Engineer: A phenylalanine stands out among the acidic side chains of one helix in the sulfur reduction protein DsrE. That is our target, paired with a 70-residue minibinder.

Target: MVSEGGNIVAKKFLFVVNNGPEDPNRATVPFLTAKALIEKGQEVAIWLYNNSVYLVKENAYQYVQAPGLPPLEDLLLFCCDTHKMPVYIGVSCAVGRGLVDLQHKPLVTFSYGELKSPPDLAQLMMEADDVVGF

Starting binder: MKERFREILKKYNISEEDIEIMVEFLEKNGFDPDELEEILKNRGDLVKKSPKKALKIAKAYVTLRKYPKV

Analyst: That is the target's Phe78, near Asp74, Leu77 and Asp81. The binder's fifth helix lies along this stretch. All structures and binding effects here come from computation, not measurement.

Engineer: The first design changes the binder's arginine 43 to methionine, lysine 53 to arginine, lysine 56 to arginine and lysine 69 to threonine. Suppose I say this impairs recognition. True?

Analyst: Not true; predicted recognition improves, making this the incumbent, our best so far. Arg56 forms salt bridges with the target's Glu73 and Asp74 and rests against Leu77, where lysine only grazed the surface. Arg53 keeps the bridge to Asp81. Met43 gives up a hydrogen bond to Asp81's backbone but removes a positive charge near the target's Lys84, while Thr69 makes only glancing contact. Better charge matching is plausible, though no substitution can take sole credit.

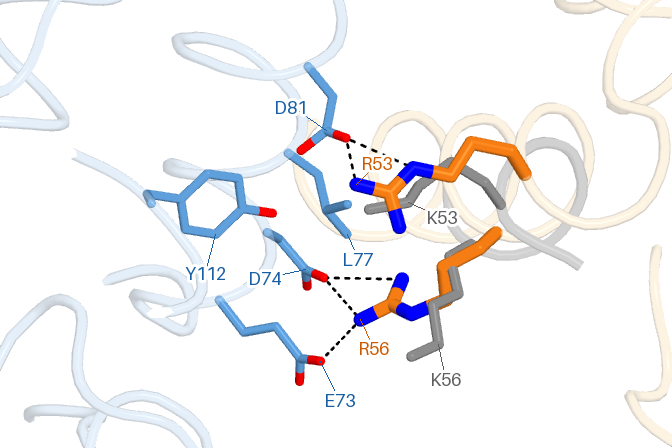
Lysines 53 and 56 to arginine near the target's Glu73, Asp74 and Asp81, with old side chains gray, new ones orange and target residues blue. The close-ups each come from a single predicted structure, whose polar contacts are dashed; only those that persist from model to model count as bonds in the text.

Engineer: What is your verdict on alanine 60 to leucine, leucine 64 to tryptophan, tyrosine 67 to phenylalanine and threonine 69 to phenylalanine?

Analyst: A large predicted hindrance, with no reliable binding arrangement. In the incumbent, Ala60 sits against the target's Asp74 and Leu77, and Leu64 nestles among Lys35, Pro70, Asp74, Leu75 and Phe78. Larger groups may not fit. Phe67 also lacks the hydroxyl available for tyrosine's hydrogen bond to the target's Gln65.

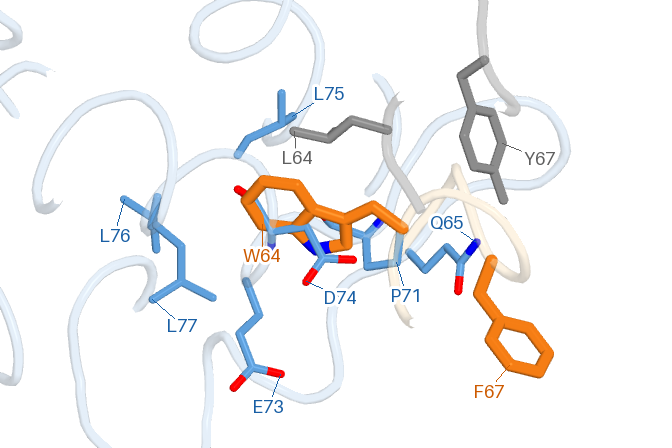
Leucine 64 to tryptophan and tyrosine 67 to phenylalanine, overlaid on the earlier pose near the target's Gln65, Asp74 and Leu75.

Engineer: Does asparagine 42 to proline bring stronger binding than the incumbent's?

Analyst: No; predicted binding roughly matches it, so the incumbent stays. Asn42, in the binder's third helix, has no lasting contact here. Proline leans against the target's Thr82, apparently to little benefit.

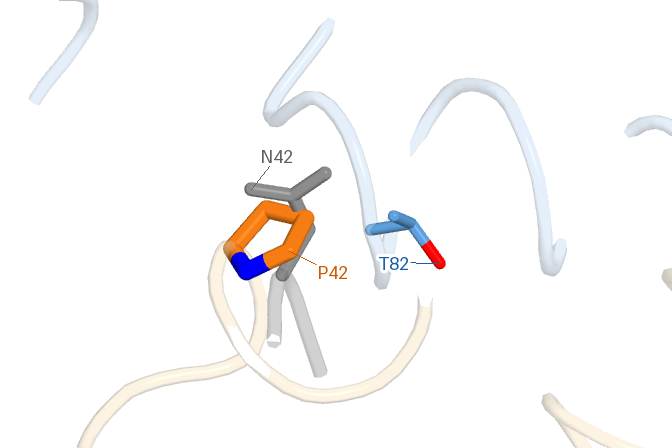
Asparagine 42 to proline beside the target's Thr82, with the old binder overlaid on the new pose.

Engineer: How do arginine 53 to isoleucine, alanine 60 to serine, leucine 64 to tyrosine and tyrosine 67 to phenylalanine affect the thermodynamic favourability of binding?

Analyst: The prediction is that it falls sharply, leaving the binder's placement uncertain. Isoleucine cannot keep the salt bridge to the target's Asp81, serine adds polarity beside Leu77, and tyrosine may crowd Leu64's niche. The hydroxyl at 67 goes too. Any of these could contribute.

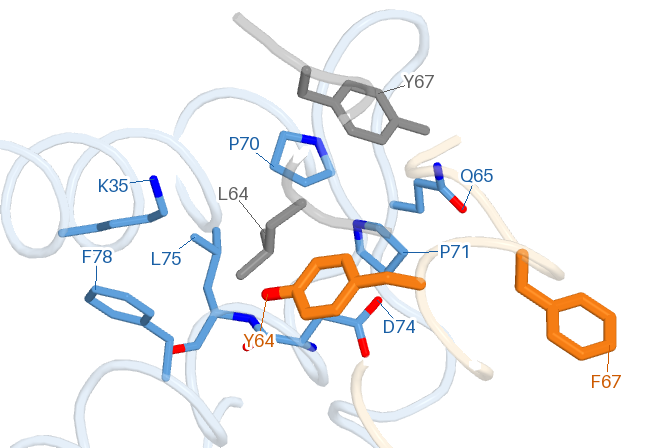
Leucine 64 to tyrosine and tyrosine 67 to phenylalanine, overlaid on the earlier pose near the target's Gln65, Pro70 and Phe78.

Engineer: Are leucine 46 to glutamate and arginine 53 to tyrosine likely to reinforce the interaction?

Analyst: Yes, the prediction has it reinforced, and this becomes the incumbent. Tyr53 trades the salt bridge for a hydrogen bond and packing with the same target residue, Asp81. Position 46, in the fourth helix, has no persistent contact before or after. The gain could come from either substitution.

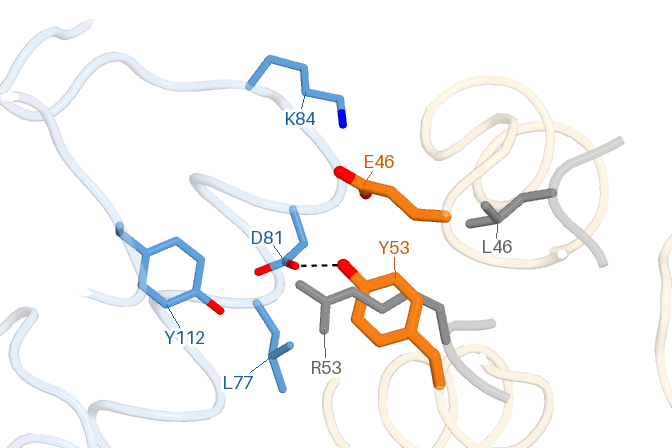
Arginine 53 to tyrosine and leucine 46 to glutamate, with the target's Leu77, Asp81, Lys84 and Tyr112.

Engineer: Does glutamate 35 to isoleucine strengthen the binder's hold?

Analyst: Yes, the modelled hold strengthens, and Ile35 is carried forward. Neither side chain at this third-helix position steadily touches the target, so contacts don't explain the gain.

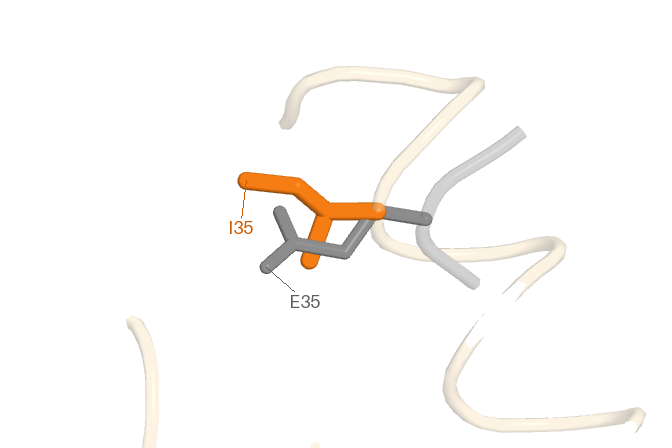
Glutamate 35 to isoleucine, with no target residue close enough to draw.

Engineer: On this incumbent, asparagine 42 to proline would impair recognition. True?

Analyst: True, predicted recognition suffers, so asparagine stays. Asn42 now hydrogen-bonds to the backbone of the target's Thr82, while proline makes no stable contact. That loss may matter in this setting, even though the binder's Thr69 gains packing on the target's Ala36.

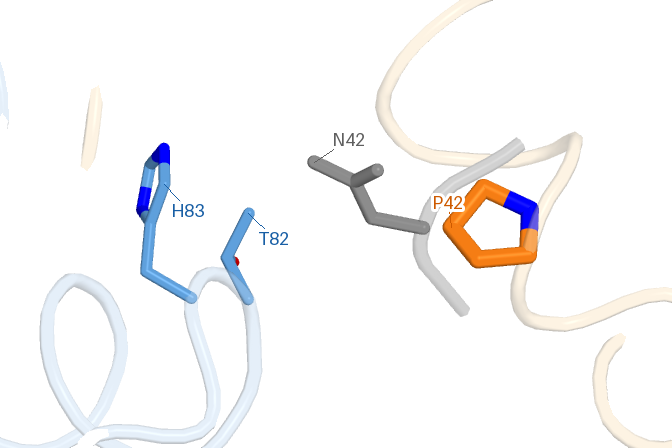
Asparagine 42 to proline near the target's Thr82 and His83.

Engineer: Is changing tyrosine 53 to arginine a help, a hindrance or neither?

Analyst: A predicted help, giving a new incumbent. Arginine replaces tyrosine's hydrogen bond and packing at the target's Asp81 with a salt bridge, and also hydrogen-bonds to Tyr112. Its long, charged side chain seems suited to serving both. Elsewhere, the binder's Asn42, Ile57 and Thr69 gain packing on Thr82, Asp81 and Ala36, respectively. This suggests tyrosine itself may not explain the earlier gain alongside Glu46.

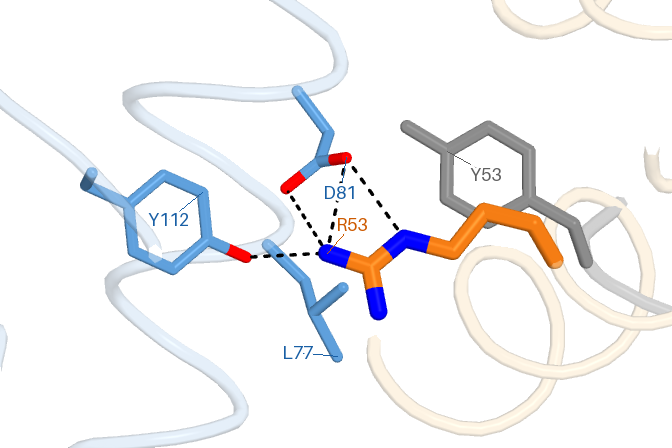
Tyrosine 53 to arginine with the target's Leu77, Asp81 and Tyr112.

Engineer: Do glutamate 38 to alanine, arginine 53 to leucine, arginine 56 to glutamine and alanine 60 to glutamate yield tighter binding?

Analyst: No, predicted binding weakens greatly, and no trustworthy pose emerges. The arginines that pair with the target's Glu73, Asp74 and Asp81 are gone, and Glu60 would put negative charge beside Asp74. Attraction plausibly turns to repulsion. Glu38 only brushes the target's His83 in the incumbent.

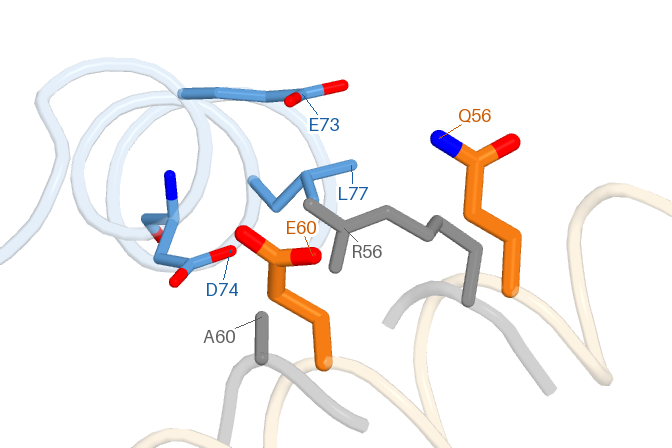
Arginine 56 to glutamine and alanine 60 to glutamate, overlaid on the earlier pose by the target's Glu73, Asp74 and Leu77.

Engineer: What happens to the favourability of binding with arginine 53 to leucine, arginine 56 to tyrosine, isoleucine 57 to valine and tyrosine 67 to arginine?

Analyst: It drops steeply in the prediction, with no dependable pose. Neutral residues at 53 and 56 cannot form salt bridges, and valine offers less surface to the target's Leu77 and Asp81. Arg67 removes the ring lying against the target's Gly68, Leu69 and Pro70. These effects cannot be separated.

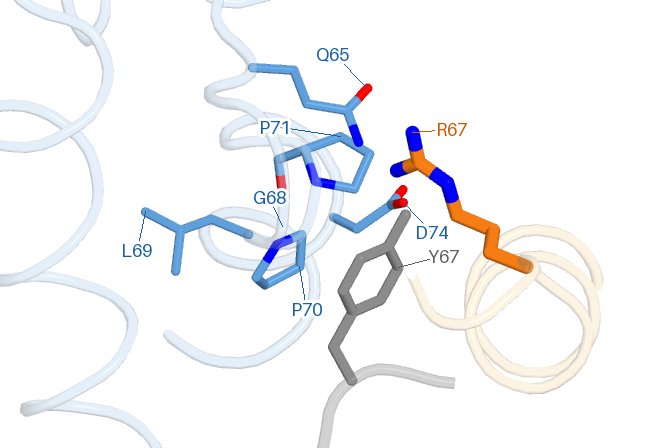
Tyrosine 67 to arginine, overlaid on the earlier pose beside the target's Gln65, Gly68, Leu69 and Pro70.

Engineer: Is leucine 64 to glycine likely to reinforce the interaction?

Analyst: No, the prediction has it severely undermined, with no convincing fit. This substitution alone removes the side chain filling the space between the target's Pro70, Leu75 and Phe78. Leu64 looks like a hydrophobic anchor, though glycine may also loosen the binder's helix.

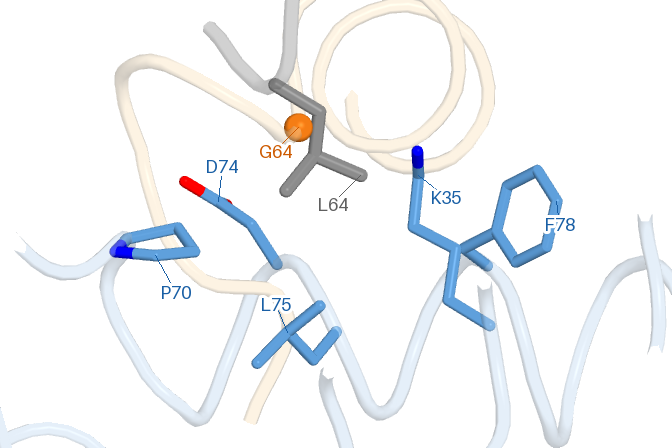
Leucine 64 to glycine, overlaid on the earlier pose among the target's Lys35, Pro70, Asp74, Leu75 and Phe78.

Engineer: Do glutamate 38 to tyrosine, arginine 56 to methionine, alanine 60 to lysine and leucine 64 to tyrosine strengthen the grip?

Analyst: No, the computed grip is far weaker and the pose unresolved. Methionine cannot bridge to the target's Glu73 and Asp74. Lys60 might complement Asp74 in charge, but it and Tyr64 add bulk where the helices already meet closely. Crowding is a reasonable guess, and Tyr38's part is unknown.

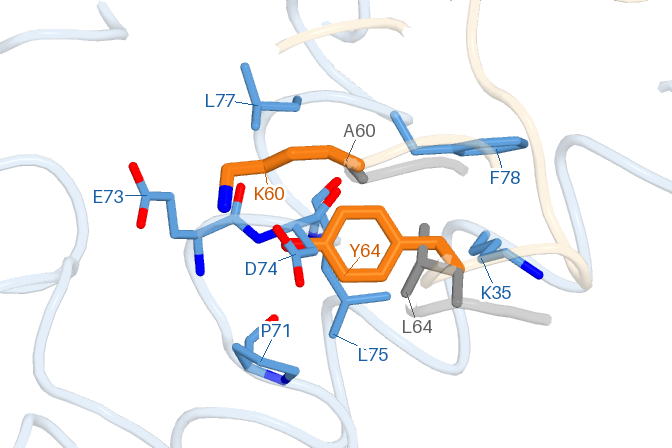
Leucine 64 to tyrosine and alanine 60 to lysine, overlaid on the earlier pose near the target's Asp74, Leu77 and Phe78.

Engineer: Tyrosine 61 to glutamine would impair recognition. True?

Analyst: True, predicted recognition is heavily impaired, and the binder has no well-defined placement. Tyr61 rests against the target's Phe78 and Thr82 and hydrogen-bonds to the latter. Glutamine can form hydrogen bonds too, so the broad aromatic face is probably what is missed.

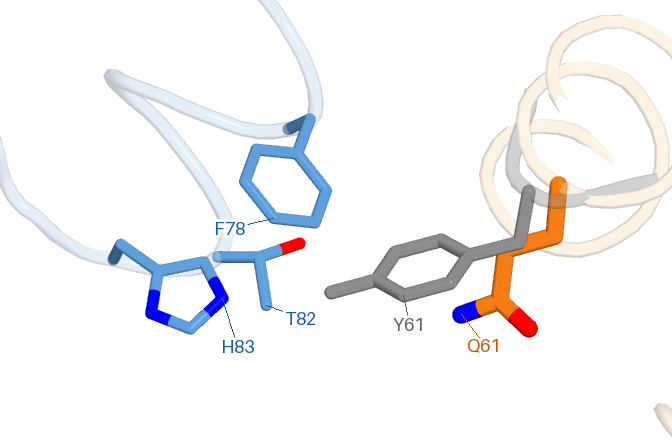
Tyrosine 61 to glutamine beside the target's Phe78, Thr82 and His83.

Engineer: Your verdict on alanine 60 to tyrosine with threonine 69 to tyrosine?

Analyst: A major predicted hindrance, without a credible pose. A ring at 60 would have to fit where a methyl group meets the target's Asp74 and Leu77. I suspect a clash, but replacing the loop residue Thr69, which touches the target's Ala36, could also contribute.

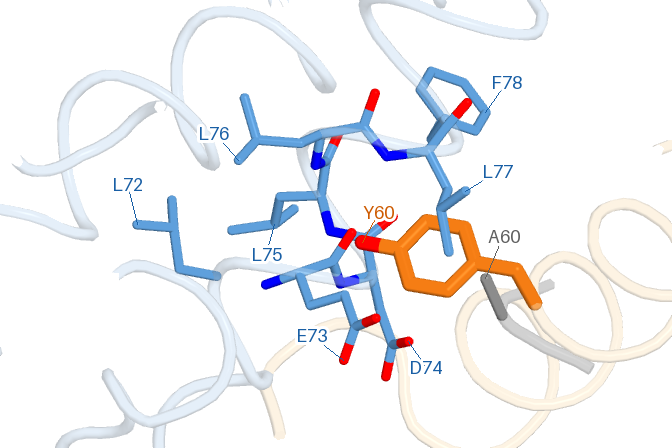
Alanine 60 to tyrosine, overlaid on the earlier pose against the target's Asp74, Leu77 and Phe78.

Engineer: With Arg53 restored, does asparagine 42 to proline bring stronger binding?

Analyst: Yes, stronger binding is predicted, and this becomes the incumbent. Proline keeps the packing on the target's Thr82 but loses hydrogen bonds to Thr82's backbone and Lys84. Meanwhile, the binder's Glu38 gains a hydrogen bond and packing with the target's His83, which may compensate. The same substitution has been neutral, harmful and helpful, so its effect seems to depend on the surrounding sequence.

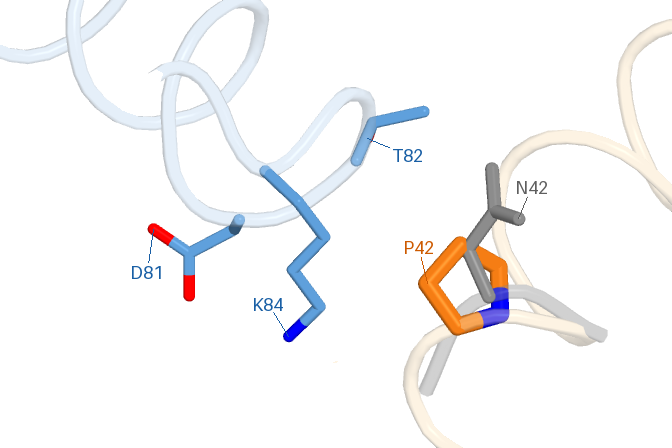
Asparagine 42 to proline near the target's Asp81, Thr82 and Lys84.

Engineer: How does arginine 56 to proline affect the thermodynamic favourability of binding?

Analyst: It goes far down in the prediction, and no pose can be trusted. Proline cannot reproduce the salt bridges to the target's Glu73 and Asp74, or arginine's long reach along Leu77. Lacking a backbone amide hydrogen, it may also distort the fifth helix.

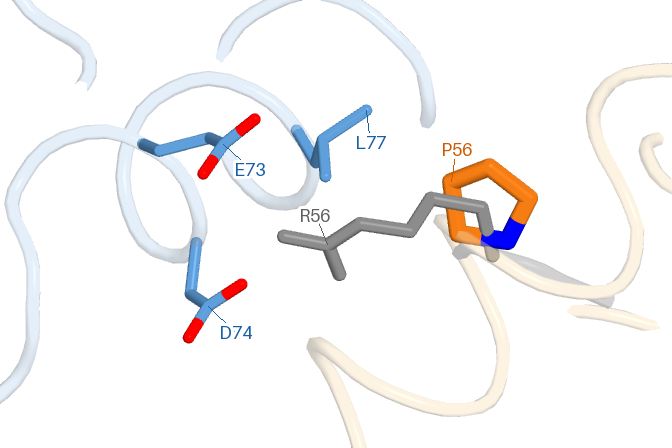
Arginine 56 to proline, overlaid on the earlier pose by the target's Glu73, Asp74 and Leu77.

Engineer: Which design is best overall?

Analyst: The one carrying Ile35, Pro42, Met43, Glu46, Arg53, Arg56 and Thr69. It is predicted to bind far better than the start, with a confidently modelled interface.

Final binder: MKERFREILKKYNISEEDIEIMVEFLEKNGFDPDILEEILKPMGDEVKKSPKRALRIAKAYVTLRKYPTV

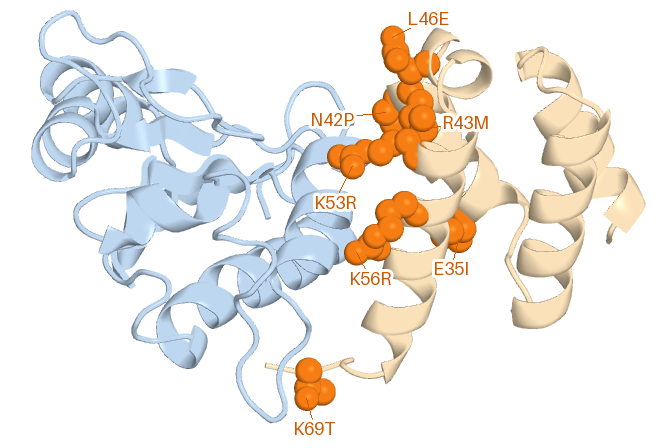
The final complex, with the target pale blue, the binder pale orange and side chains that differ from the start as orange spheres.

Engineer: So what does this target want from a binder?

Analyst: The predictions favor a helix with a hydrophobic centre and positive charges facing the target's acidic residues. On the binder, that means leucine at 64 between the target's Pro70, Leu75 and Phe78, and tyrosine at 61 against Phe78 and Thr82. Arginine suits 53, reaching Asp81 and Tyr112, and 56, reaching Glu73 and Asp74. Small Ala60 seems to let the helices meet, although it is never varied alone.

The binder's Ile57, Thr63 and Tyr67 extend the packing, while Glu38 and Pro42 meet the target's His83 and Thr82, with proline helping only in some settings. The predictions argue against glycine at 64, glutamine at 61 and proline at 56. Less certainly, because those substitutions come in groups, they discourage extra bulk at 60 or 64, negative charge beside the target's Asp74, and losing both arginines together.